# A minibinder against an actinomycete MerR regulator

The starting design is a 74-residue minibinder that lays three helices against a mostly helical surface of its target, a DNA-binding MerR transcriptional regulator from Actinomycetes.

Target sequence: MSFYSPAQVSEETGFSIDTLRYYEKIGLLPDVGRTAGGRRRFSDDNLNLLRLLRCLRDTGMPIADMLRFVQLLRAGEERRRERLAVLREHDRRVSEQIARLREHQRLIRHKIDVYERAGCAPGS

Starting binder: PSEPERELLRVIDEPLEFLQRADRAGTPLSPEQRERLDRLFDELDEAMRRFARDERRRGGGSSSLSFIAAFSNN

The binder's first two helices meet around the target's Tyr22, and the second forms salt bridges with target Asp18 and Lys25. The third rests against target Leu67 and Gln71. All structures here are modeled, so every effect on binding is a prediction rather than a measurement.

## The binder's helices, from Asp23 to Phe67

Trial 1 swaps the binder's aspartate 23 to glutamine and phenylalanine 67 to leucine. The aspartate hydrogen-bonds to target Ser16 and Thr19, and the ring lies against target Leu67 and Gln71. Against the target, this variant shows a predicted loss in affinity. No reliable bound structure emerges, though glutamine may be too long for those hydrogen bonds.

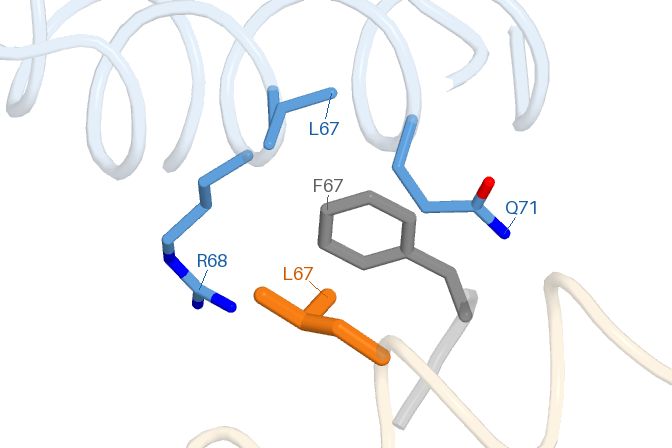
Phenylalanine 67 to leucine, overlaid on the earlier pose, with the old side chain gray, the new orange, and target Leu67, Arg68 and Gln71 blue. Throughout, dashed lines are the polar contacts of just the one model drawn; the description keeps to bonds found in a majority of the models.

Trial 2 changes arginine 34 to asparagine and leucine 44 to phenylalanine. The arginine pairs with target Asp18, while the leucine touches target Tyr22 and Lys25. The binder bearing both is predicted to stick far worse than the running best. Its placement is uncertain, but neutral asparagine cannot replace a salt bridge.

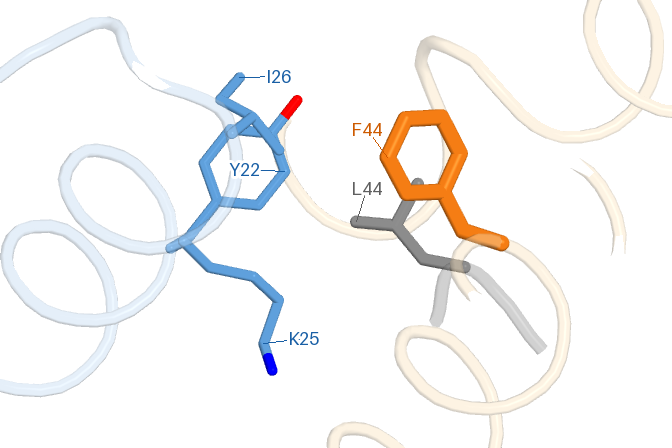
Leucine 44 to phenylalanine, overlaid beside target Tyr22, Lys25 and Ile26.

Trial 3 swaps aspartate 13 to tyrosine and arginine 34 to methionine, at contacts with target Ile63 and Asp18 respectively. The variant loses much of its predicted affinity. It has no dependable pose, perhaps because methionine offers length without charge.

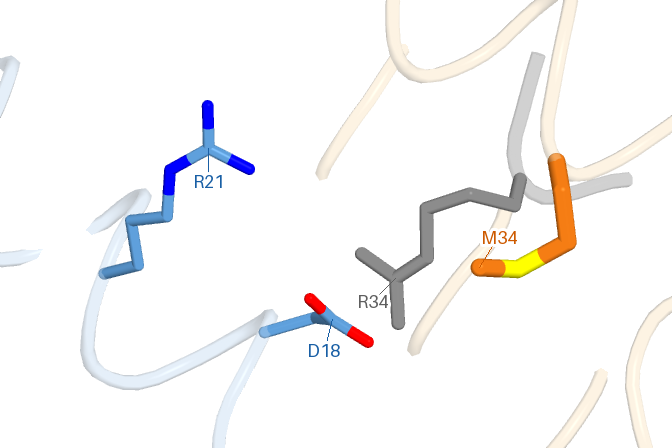
Arginine 34 to methionine, overlaid beside target Asp18 and Arg21.

## Around the target's Tyr22

Trial 4 changes isoleucine 12 to glutamate, leucine 65 to tyrosine and phenylalanine 71 to glutamine. The isoleucine makes a backbone hydrogen bond with target Tyr22, the leucine has no lasting contact, and the phenylalanine touches target Gly27 and Arg74. Together, the swaps greatly weaken predicted affinity. New contacts are unclear, but glutamate may put a charge too near the target's nonpolar Ile63 and Leu67.

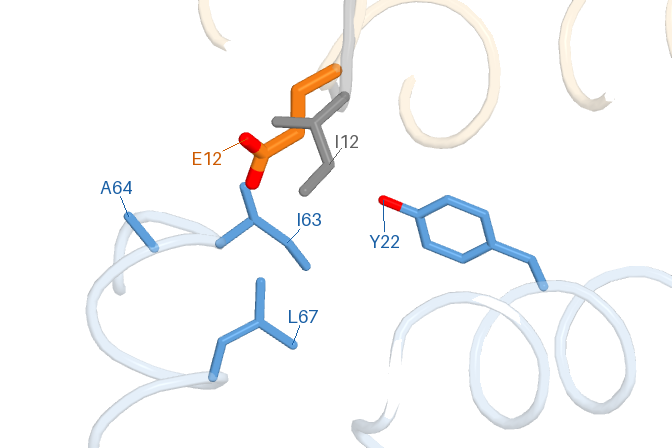
Isoleucine 12 to glutamate, overlaid beside target Tyr22, Ile63 and Leu67.

Trial 5 combines isoleucine 12 to methionine, leucine 19 to asparagine and arginine 34 to isoleucine. The first and last positions meet target Tyr22 and Asp18, while the leucine spans both and target Thr19. In this binder, the swaps sharply reduce predicted binding. The pose is unresolved, plausibly because central packing and a salt bridge go together.

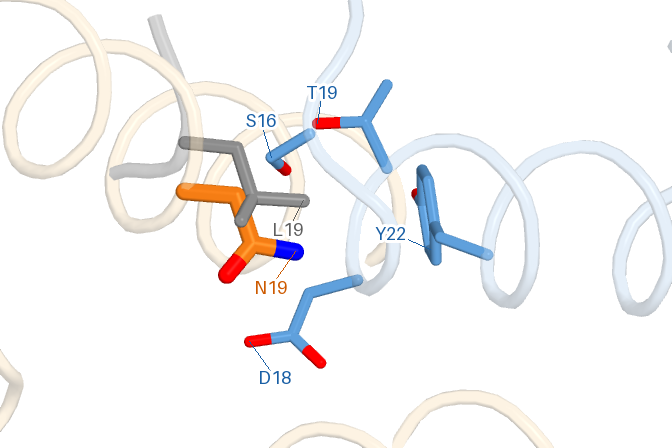
Leucine 19 to asparagine beside target Asp18, Thr19 and Tyr22.

Trial 6 swaps isoleucine 12 to valine and arginine 34 to serine, again at the contacts with target Tyr22 and Asp18. The computed result is a loss in affinity. No trustworthy pose shows why, though serine also lacks arginine's charge.

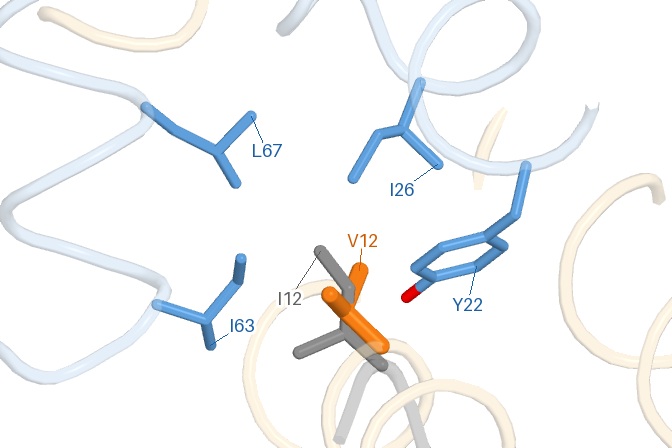
Isoleucine 12 to valine beside target Tyr22, Ile26 and Ile63.

Trial 7 changes leucine 44 to arginine and phenylalanine 71 to leucine. The old leucine lies against target Tyr22 and Lys25, the ring against target Gly27 and Arg74. This binder is expected to stick far worse than the running best. Its contacts are uncertain, but arginine could repel target Lys25.

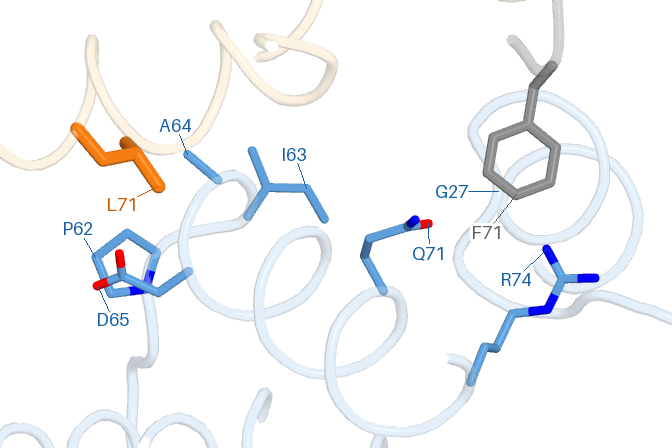
Phenylalanine 71 to leucine, overlaid beside target Gly27, Gln71 and Arg74.

Trial 8 swaps proline 15 to tryptophan and leucine 37 to asparagine, replacing residues that touch target Tyr22 and Asp18 respectively. The variant loses predicted affinity. It cannot be placed reliably; tryptophan may be too bulky, or asparagine may pack poorly.

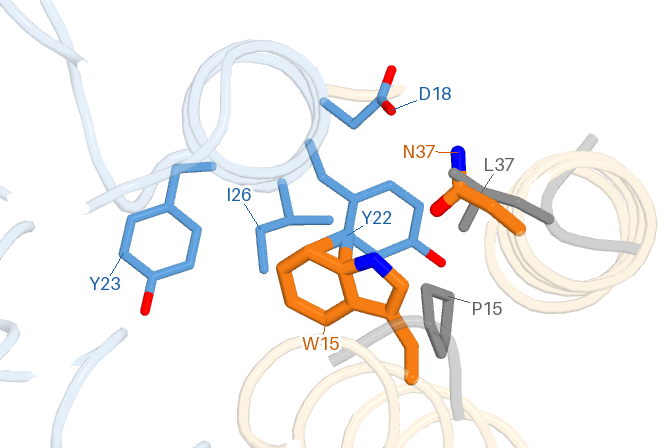
Proline 15 to tryptophan and leucine 37 to asparagine beside target Asp18 and Tyr22.

Trial 9 changes aspartate 23 to arginine and methionine 48 to threonine. The aspartate bonds to target Ser16 and Thr19, and the methionine leans on target Lys25. The pair weakens predicted affinity. The pose is uncertain, but arginine's side chain cannot accept hydrogen bonds as aspartate's does. The starting design remains the running best.

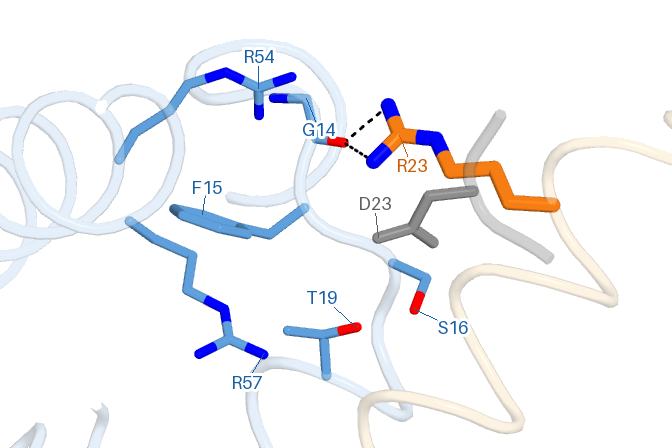
Aspartate 23 to arginine beside target Ser16, Thr19 and Arg57.

Trial 10 swaps leucine 9 to glutamine and proline 15 to threonine. The leucine grazes target Ala64, and the proline rests on target Tyr22. Here the swaps greatly boost predicted binding, making this the running best. Threonine keeps the Tyr22 contact, glutamine has no steady partner, and binder Ile68 now meets target Leu67. Replacing proline may steady the first helix, though neither swap is tested alone.

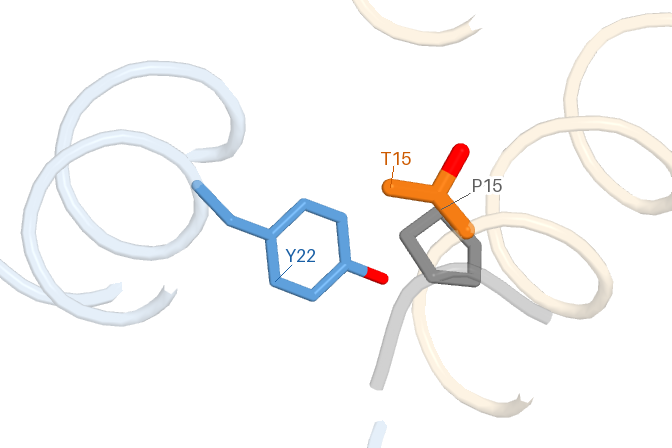
Proline 15 to threonine beside target Tyr22.

## The third helix and the polar contacts

Trial 11 changes serine 64 to threonine and serine 72 to alanine, neither serine holding a steady contact. The variant shows essentially no change in predicted affinity and is not kept. Threonine reaches target Ala64, apparently to little effect.

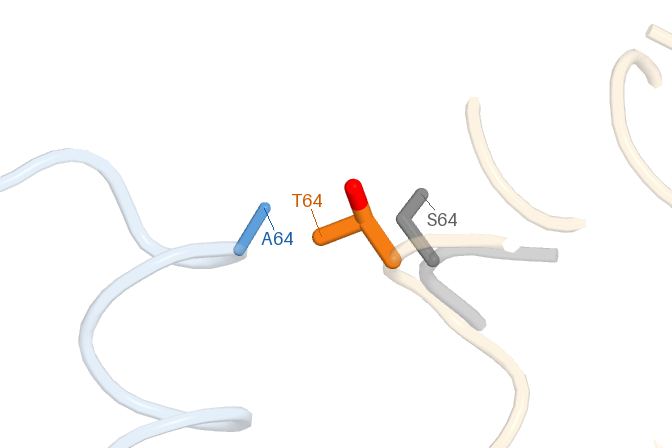
Serine 64 to threonine beside target Ala64.

Trial 12 swaps aspartate 23 to tryptophan and alanine 70 to asparagine. The aspartate still bonds to target Ser16 and Thr19; the alanine has no regular partner. This binder is predicted to stick far worse than the running best. No clear pose emerges, and a large ring probably suits this polar spot poorly.

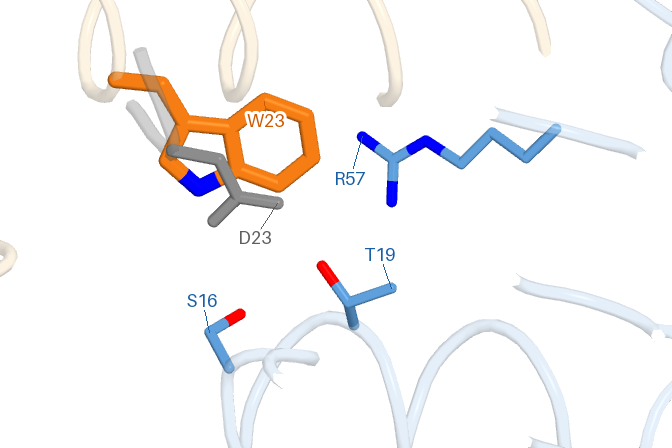
Aspartate 23 to tryptophan, overlaid beside target Ser16, Thr19 and Arg57.

Trial 13 changes arginine 34 to aspartate and isoleucine 68 to valine, at contacts with target Asp18 and Leu67. The variant suffers a large predicted loss of affinity. Valine still touches target Leu67, but binder Phe71 leaves target Arg74, and the new aspartate sits near target Asp18. Turning attraction into repulsion is the likeliest cause.

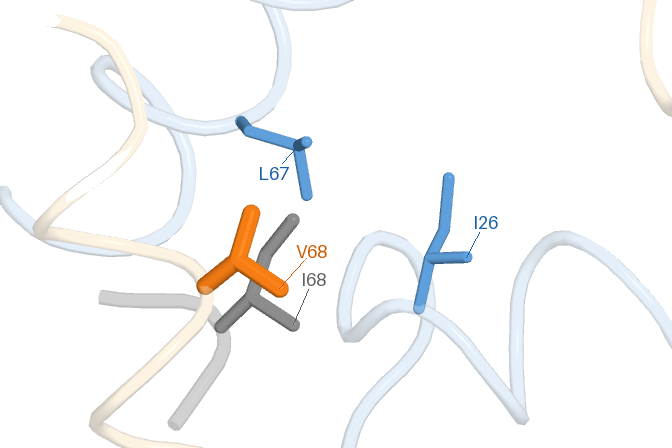
Isoleucine 68 to valine beside target Ile26 and Leu67.

## The target's Tyr22, Lys25 and Gln71

Trial 14 swaps leucine 16 to serine, serine 62 to arginine and leucine 65 to alanine. Only the first has steady contacts, now with target Tyr22 and Ile63. The set improves predicted affinity and becomes the running best. Binder Ser16 both touches and hydrogen-bonds to target Tyr22, while the other two positions remain unengaged. That bond may help, but contacts also shift elsewhere, with binder Gln20 settling against target Arg57.

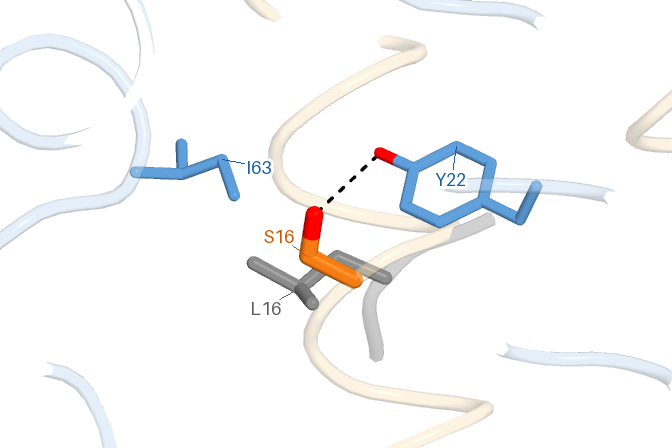
Leucine 16 to serine beside target Tyr22 and Ile63.

Trial 15 changes methionine 48 to glutamine, serine 64 to threonine and serine 66 to glutamate. The methionine now only brushes target Lys25, binder Ser64 has no steady partner, and binder Ser66 touches target Arg68. In this binder, the swaps boost predicted binding and are carried forward. Glutamine hydrogen-bonds to the backbone of target Lys25, while threonine and glutamate skim target Ile26 and Gln71. Binder Ala65 also gains a backbone hydrogen bond with target Gln71, so either new bond could contribute.

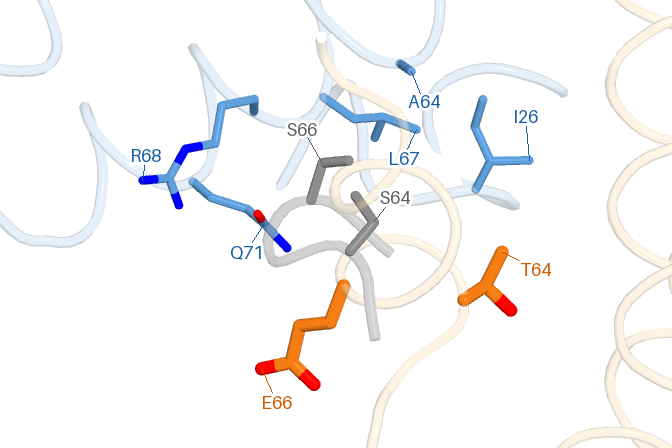
Serine 66 to glutamate and serine 64 to threonine beside target Ile26, Arg68 and Gln71.

Trial 16 swaps threonine 15 to phenylalanine, leucine 37 to aspartate and glutamate 66 to arginine. The old residues touch target Tyr22, Asp18 and, faintly, Gln71. The computed outcome is a large loss in affinity. Without a reliable pose, crowding at target Tyr22 and repulsion from target Asp18 are only plausible explanations.

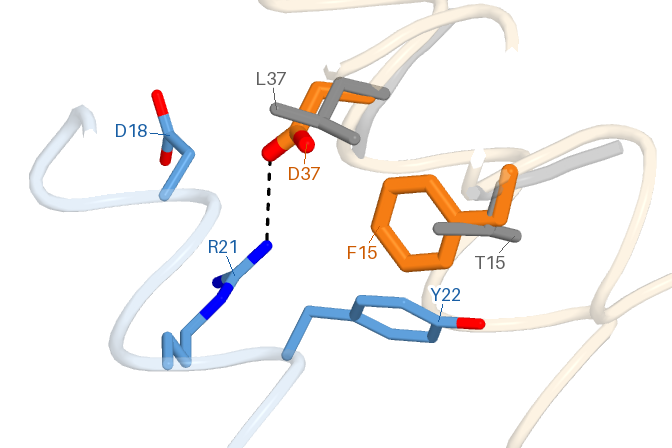
Leucine 37 to aspartate and threonine 15 to phenylalanine beside target Asp18, Arg21 and Tyr22.

Trial 17 changes serine 16 to phenylalanine and asparagine 73 to tyrosine. The serine bonds to target Tyr22, and the asparagine makes a backbone hydrogen bond with target Asp65. The variant keeps about the same predicted affinity, so the running best stands. Phenylalanine reaches target Tyr22, Arg57, Ile63 and Met66, while tyrosine retains the backbone bond and touches target Arg93. The added packing may simply offset serine's lost hydrogen bond.

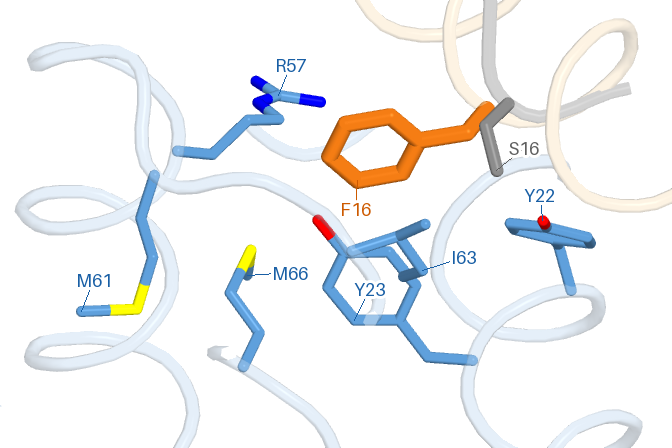
Serine 16 to phenylalanine beside target Tyr22, Arg57, Ile63 and Met66.

## The whole interface

The best design comes from trial 15 and also carries the swaps of trials 10 and 14. It is predicted to bind far better than the start, with a confidently modeled interface.

Final binder: PSEPERELQRVIDETSEFLQRADRAGTPLSPEQRERLDRLFDELDEAQRRFARDERRRGGGRSTAEFIAAFSNN

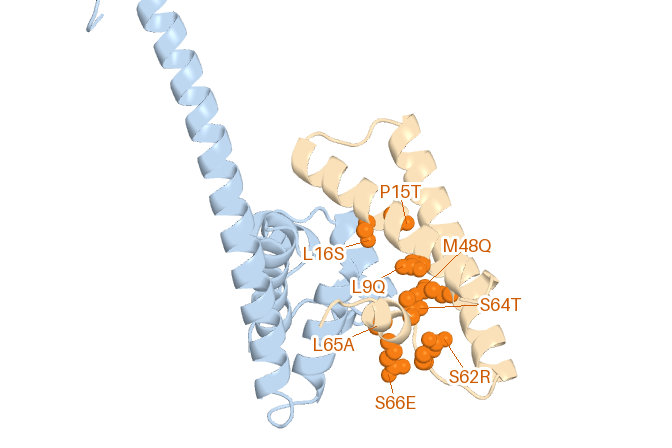
The final complex, with the target pale blue, the binder pale orange and changed side chains as orange spheres.

Because swaps always come in groups, the lessons for single positions are inferences. The predictions favor surrounding target Tyr22 with the binder's nonpolar Ile12, Leu19, Phe41 and Leu44, plus a compact threonine at position 15. Position 16 accommodates either a hydrogen-bonding serine or a broadly packing phenylalanine.

Around that core, they favor matched polar partners: binder Asp23 for target Ser16, Thr19 and Arg57; binder Arg34, with Leu37 alongside, for target Asp18; and binder Asp45 and Gln48 for target Lys25. Binder Ile68 and Ala69 cover target Leu67. Of these binder residues, Phe41, Asp45 and Ala69 are never varied, so their case rests on contacts alone.

The predictions argue against replacing binder Asp23 or Arg34, putting large rings at position 15, or placing polar or charged side chains at positions 12, 19, 37 and 44.